# Nanobody substitutions against an Achromatium SCP2 domain-containing protein

The target was an SCP2 domain-containing protein from unclassified Achromatium.

Target sequence, possibly a single domain: MPYTRSCVSHYLTLPMQLLPQEVRYKIAAQILNMIFHKERNQGDLDFLENHQVRIALADANLDVLITLKNRQIYPITKDETPELTISGTIYDYLLLIAGREDPDTLFFQRRLSMQGDTGLGVHLKNFLAAIDYTTLPLGNFIQPTVNKGLSFYEWLM

Starting nanobody, numbered sequentially along the chain: QVQLQESGGGLVQAGGSLRLSCAASERTSSSYVVGWFRQGPGKEREFAAAIIGSRDTTYYADSVKGRFTISRDNDKNTVYLQMNSLKPDDTAVYYCAAIGFLDLNGGYSDSDYKYWGQGTQVTVSS

Backbone model:
């Protein structure tokens, strides 16, 4: 079953994988800014200011390197070493965003993992744990896409 | 460096209750996962319960769900395991274990944890 989802994740992300890195990173950063709009404006992400975090989709071999400046998420397209990497599968990230799985449980089960700066990692984990995922301002576009994606992966099982 | 010390073990009759304590040498609340493992006579050490995060998210083995409750007191740097409705099969040495959150790579296996107490014996008689 995990290999089936991994193969599907690879094929579903092929159009994204064909894009130049700069374009992929800009798209990823825009999505993150939309998902966490409320939390950014409240200052909940200020611990990321001028730090470098890599977000990896392990089953699709895709990533983005990001930083925060003035409460806005920016991609880093230069070849720089991340201070922290968070990694997971597309399905598990979707479960997180949809509020269908608690982030502490995902880390406890090794479905999400972190590597790098311990202080930054503790702050990021505490940020993820503090979000009320049922009230995330995903809007009319992101929420249905996440729900359809989850239904599709679950159907493949 | 975290040092852990268990206490509260002892002899209890079936159906009884015990509360185990795990005292930590330093603050472990939001930066660490704390778990309880147990090893019965002639058995491998197995997961019983764990607590993580600022929201006190808890996890239990199926064999203890509904009977055991894990909790923590951040002011005392102590994690508790309340064990109710004890059965002879619960007889074991109970260990407290911890791992820093960033180093966490699974939490159900004893190999997932870095710091260990010396254990406290719990014996449940018929």
């Amino acid at each position: 079953m995990p290999y089936t989802r991994s193969c599907v994740s690879h094929y579903l992300t092929l159009p994204m994988q064909l894009l130049p890195q700069e374009v992929r990173y800009k798209i990823a950063a825009q999505i993150l800014n939309m998902i966490f709009h409320k939390e950014r404006n409240q200052g909940d992400l200020d611990f990321l200011e001028n730090h470098q975090v890599r977000i990896a989709l392990a089953d699709a071999n895709l990533d983005v390197l990001i930083t925060l400046k003035n409460r806005q998420i920016y991609p880093i397209t230069k070849d720089e070493t991340p201070e922290l990497t968070i990694s997971g599968t597309i399905y598990d990230y979707l479960l997180l965003i949809a509020g269908r799985e608690d982030p502490d449980t995902l880390f406890f089960q090794r479905r999400l993992s972190m590597q790098g700066d311990t202080g930054l990692g503790v702050h990021l984990k505490n940020f993820l744990a503090a979000i009320d995922y049922t009230t995330l301002p995903l809007g009319n576009f992101i929420q249905p896409t996440v729900n359809k994606g989850l239904s599709f992966y679950e159907w493949l099982m | 460096q975290v040092q852990l010390q268990e206490s509260g073990g002892g002899l209890v009759q079936a159906g009884g209750s015990l509360r185990l304590s795990c005292a930590a040498s330093e603050r472990t609340s939001s930066s660490y996962v704390v778990g309880w493992f147990r090893q019965g006579p002639g058995k491998e050490r197995e997961f019983a319960a764990a607590i993580i995060g600022s929201r006190d998210t808890t996890y239990y083995a199926d064999s203890v769900k509904g009977r055991f409750t894990i909790s923590r007191d951040n002011d005392k740097n102590t994690v508790y395991l309340q064990m109710n409705s004890l059965k002879p099969d619960d007889t074991a040495v109970y260990y407290c274990a911890a791992i820093g959150f960033l180093d966490l790579n699974g939490g159900y296996s004893d190999s997932d944890y870095k710091y260990w107490g010396q254990g406290t014996q719990v014996t449940v008689s018929s």

All structures and binding outcomes here were computed, not measured.

## Y113F

The first candidate removed the hydroxyl from Y113, a residue in the binder's CDR3 that only grazed target F108. Computed binding fell sharply, and no reliable bound arrangement emerged. So faint a contact does not explain the loss; the hydroxyl may have helped hold the loop in shape.

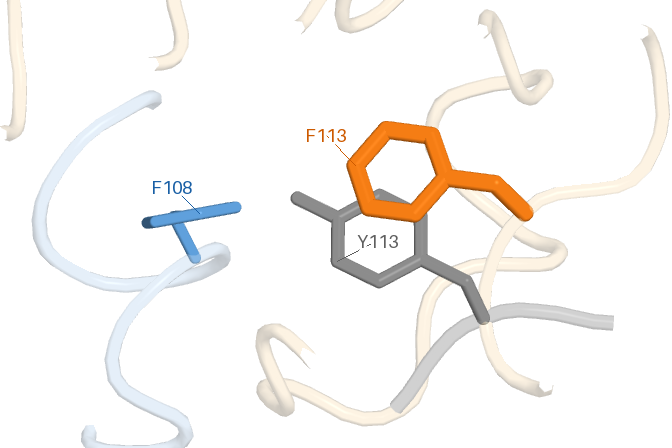
Y113F beside target F108, with the old side chain in gray, the new one in orange and target residues in blue. The close-ups each come from a single predicted structure, whose polar contacts are dashed; the description keeps to bonds found in a majority of the models.

## R55L

In CDR2, R55 lay against target A129 and hydrogen-bonded to its backbone. With leucine there, computed binding went down. The model could not place this candidate with confidence. Leucine is shorter and has no side-chain donor, so it probably could not replace arginine's polar link.

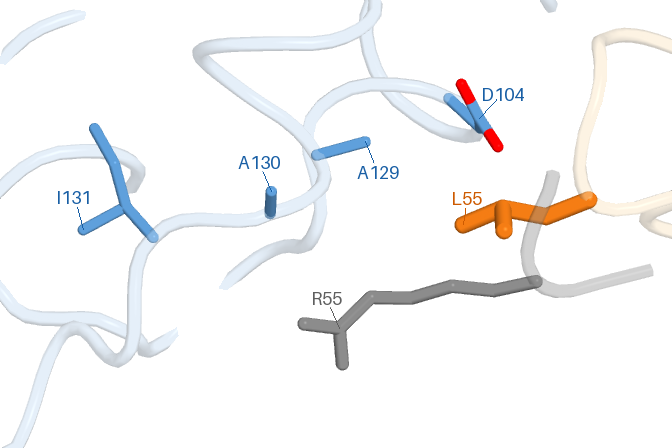
R55L with target D104, A129, A130 and I131.

## N105H

The binder's N105, in CDR3, rested against target R110 and was changed to histidine. Computed binding held about level, so the starting design remained the current lead. Histidine made the same contact, suggesting that this spot could accommodate either polar side chain.

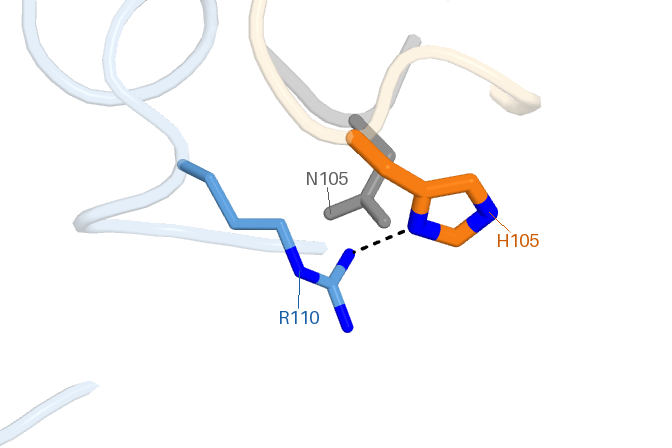
N105H next to target R110.

## Y59R

Arginine replaced Y59 of CDR2. The tyrosine had hydrogen-bonded to the target backbone at D104 and T105 and to the T105 side chain, while leaning on T105 and F108. A steep drop in computed binding followed, with no dependable pose. Arginine can donate hydrogen bonds, but it probably could not mimic a rigid ring that both covers a helix surface and positions a hydroxyl.

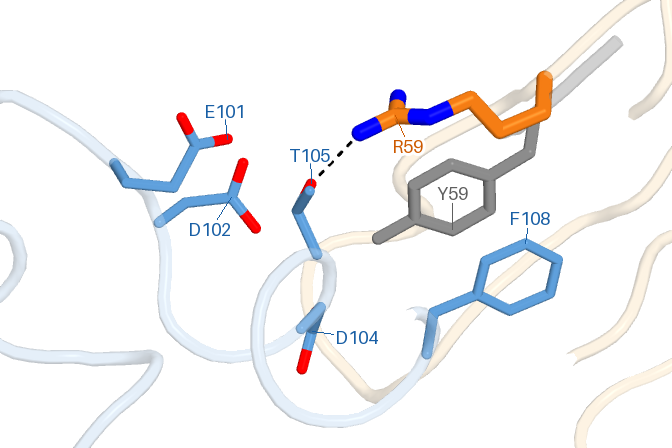
Y59R among target E101, D102, D104, T105 and F108.

## L102M

L102 in the binder's CDR3 touched target M114, G116 and T118. Substituting methionine raised computed binding, and this candidate became the current lead.

M102 lay on T118 and V122 of a target helix. Binder L104 gained a backbone hydrogen bond to target K125, while binder N105 left R110 to touch S113 and bond to the M114 backbone. Packing of binder R55 on A129 and of binder F101 on F107 was lost. The longer, flexible, still hydrophobic side chain may have let the loop settle more favorably.

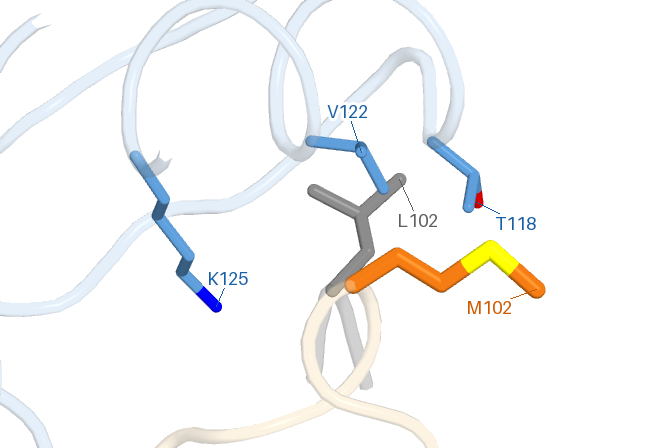
L102M with target T118, V122 and K125, the old binder laid onto the new pose.

## Y113T

On the new lead, binder Y113 still only brushed target F108, and this candidate put threonine in its place. Computed binding went far down, and the complex was too uncertain to interpret. Neither a ring alone nor a hydroxyl on a short side chain had sufficed, which suggests that the position needed the whole tyrosine.

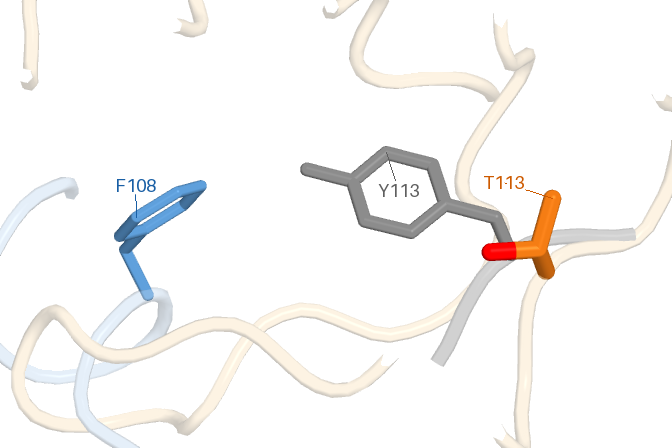
Y113T near target F108, the variant laid onto the earlier design's pose.

## M102A

Binder M102, in contact with target T118 and V122, was trimmed to alanine. This lowered computed binding. Alanine still touched V122 but not T118, and binder Y59 lost its hydrogen bond to the T105 backbone. Together with the leucine result, this pointed to a benefit from side-chain reach.

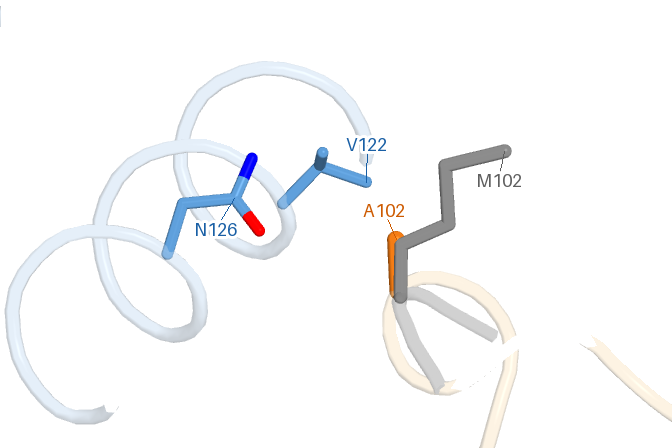
M102A with target V122 and N126, the old binder laid onto the new pose.

## F101L

The neighboring CDR3 residue, F101, sat against target D104 and K125. When it became leucine, computed binding declined.

L101 made a backbone hydrogen bond to K125 instead of packing there. Binder M102 picked up G121 and binder L104 picked up F108, but the L104 bond to K125 disappeared, as did the links from binder N105 to S113 and M114. The broad aromatic ring probably supported the loop better than a smaller aliphatic group.

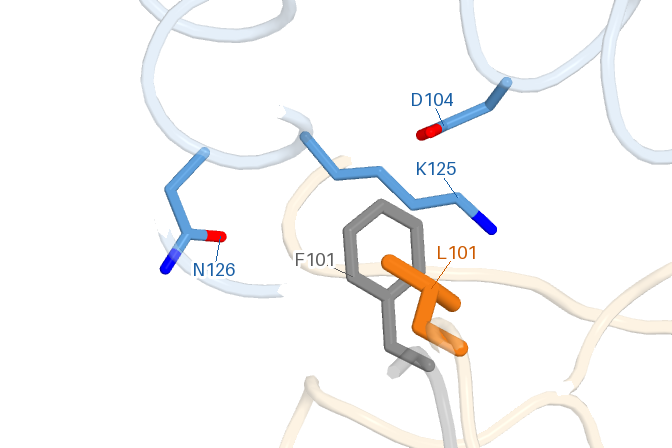
F101L with target D104, K125 and N126.

## L104E

Binder L104, also in CDR3, lay against target F107 and used its backbone to hydrogen-bond to K125. Glutamate at this position sent computed binding down heavily. No trustworthy pose was found. A carboxylate is costly to strip of water, and an aromatic neighbor probably offered little in return.

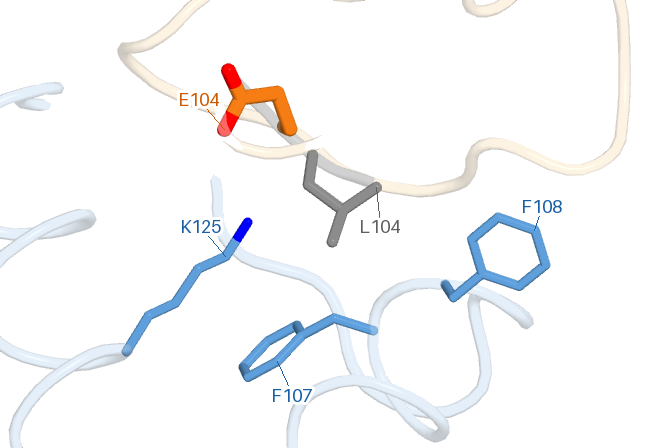
L104E with target F107, F108 and K125.

## G107K

Lysine was substituted for G107 of CDR3, whose backbone was hydrogen-bonded to the backbone of target F108. The result was a large fall in computed binding, without a well-defined complex. Glycine permits close approach and unusual backbone angles, and a long charged side chain may have prevented either.

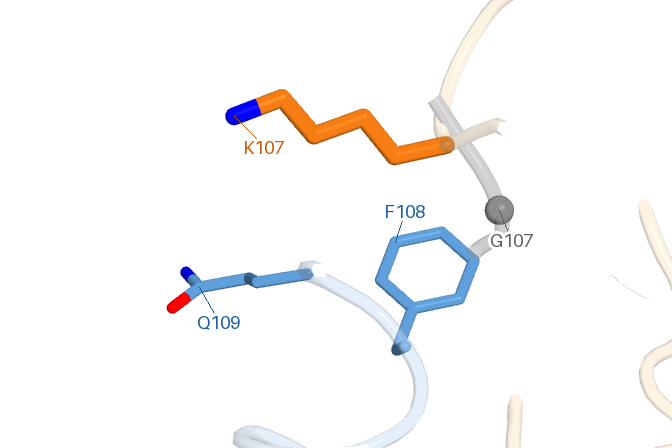
G107K beside target F108 and Q109.

## T57V

In the current lead, T57 of CDR2 made only light contact with target D102, D104 and T105. Valine, similar in shape but lacking the hydroxyl, reduced computed binding. The light contacts persisted, while binder L104 gained F108 and binder N105 lost its bond to the M114 backbone. A nonpolar group was plausibly a poorer neighbor for the aspartates.

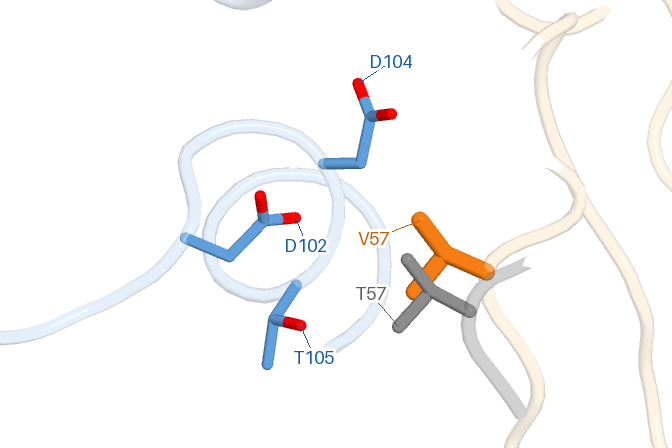
T57V facing target D102, D104 and T105.

## T57E

The same binder threonine, at the edge of target D102, D104 and T105, was next changed to glutamate. Computed binding dropped much further than with valine, and the binder's placement became uncertain. Repulsion from the aspartates was a likely cause. Both substitutions were consistent with a preference for a small, neutral, polar residue.

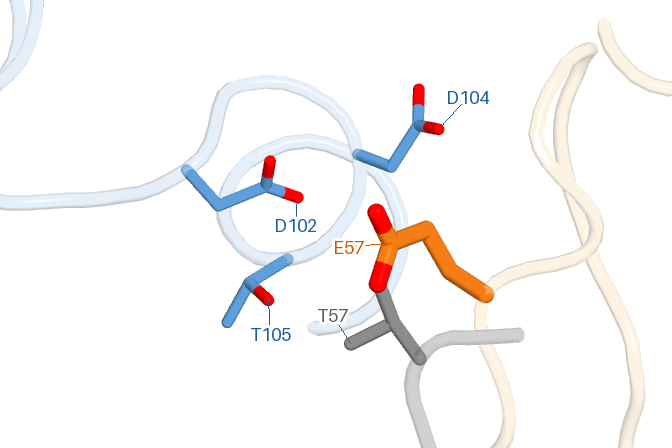
T57E facing target D102, D104 and T105.

## T58A

T58 in CDR2 had no lasting contact with the target and was replaced by alanine. Computed binding went up, making this candidate, which retained M102, the current lead.

A58 made no lasting contact either, but the pose shifted. Binder R55 regained its packing on A129, and binder T57 now touched and hydrogen-bonded to target D104. Binder M102 lost V122, and binder L104 lost F107 and its bond to K125. The benefit was presumably indirect, perhaps through a better seating of CDR2.

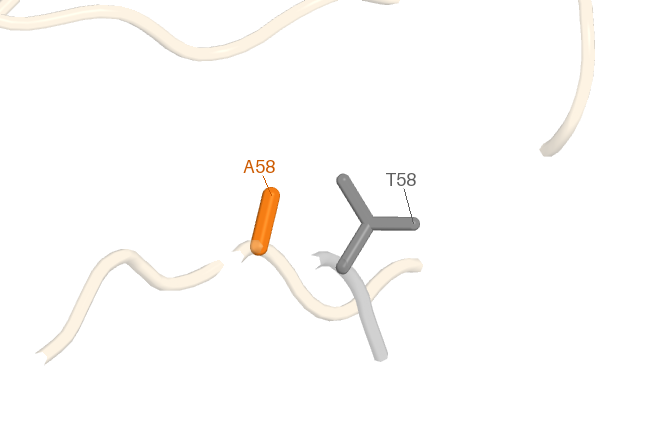
T58A, with no target residue close enough to be drawn.

## G100H

Histidine was introduced at G100, a CDR3 position that had no consistent target contact. Computed binding rose, and the candidate took over as the current lead, carrying M102 and A58 with it.

H100 rested on target T118. Elsewhere, binder S31 reached V122 and binder I52 reached K125. The ring probably filled unused space beside the target helix, with a polarity suited to a threonine neighbor.

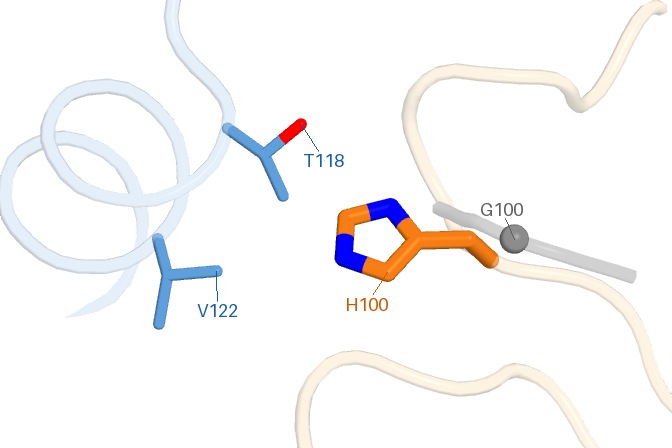
G100H with target T118 and V122.

## Y113F on the updated lead

Binder Y113, still just skimming target F108, was again changed to phenylalanine. Computed binding plunged, and the current lead was kept.

F113 held no stable target contact. In the binder's CDR2, S54 gained a backbone hydrogen bond to target D104, but I52 lost K125, T57 lost its bond to D104, and Y59 lost its bond to the T105 backbone. These distant changes suggested that the hydroxyl helped organize the binding surface, though the contacts did not show how.

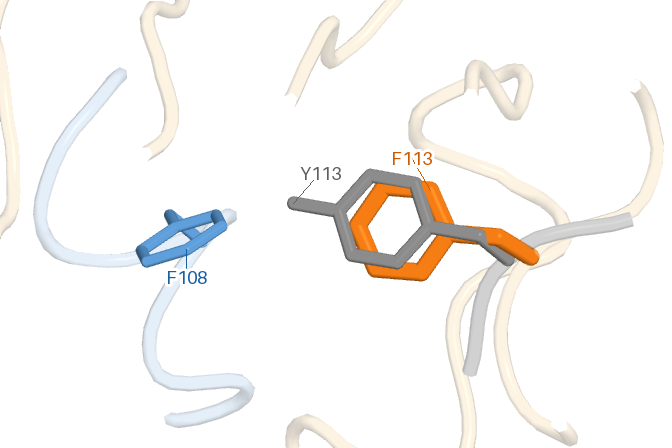
Y113F in the updated lead, near target F108.

## The resulting design

The best design combined T58A, G100H and L102M. Its computed binding was far above that of the starting nanobody, and its interface was modelled with confidence.

Final sequence: QVQLQESGGGLVQAGGSLRLSCAASERTSSSYVVGWFRQGPGKEREFAAAIIGSRDTAYYADSVKGRFTISRDNDKNTVYLQMNSLKPDDTAVYYCAAIHFMDLNGGYSDSDYKYWGQGTQVTVSS

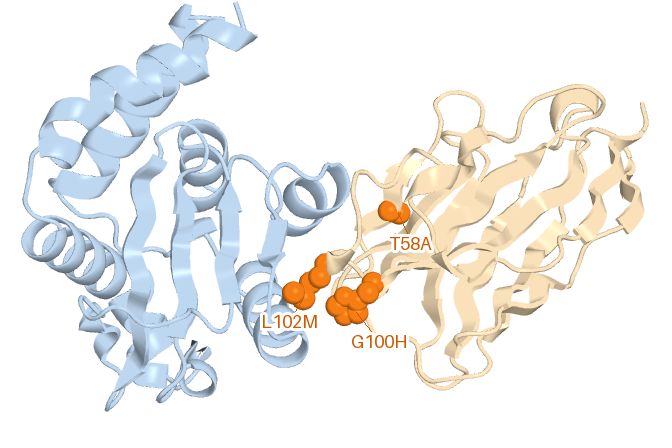
The whole final complex, with the target in pale blue, the binder in pale orange and the side chains that differ from the start as orange spheres.

## What the predictions favor against this target

The predictions favor a hydrophobic and aromatic cradle for target F108. In the final model, binder V33, F47, A50, I52, Y59, L104 and Y108 formed it, and G107 bonded to the F108 backbone. Of these, the tested positions favored tyrosine at 59, leucine at 104 and glycine at 107.

Target M114 through K125 appears to suit large side chains from CDR3. Aromatic F101 covered M114, G121, V122 and K125 as well as F107, flexible M102 lay along M114, Q115, G116 and T118, and H100 added contact with T118.

The acidic patch at target D102 and D104 calls for positive charge and hydrogen-bond donors. Binder R55 formed salt bridges there and bonded to the A129 backbone, while T57 bonded to D104 and Y59 to neighboring T105.

Residues with little direct contact also counted: the predictions favor alanine over threonine at binder position 58, and an intact tyrosine at 113. Position 105 tolerated asparagine or histidine. They argue against charged replacements around F108, acidic or nonpolar ones facing the aspartates, and smaller side chains at binder positions 101 and 102.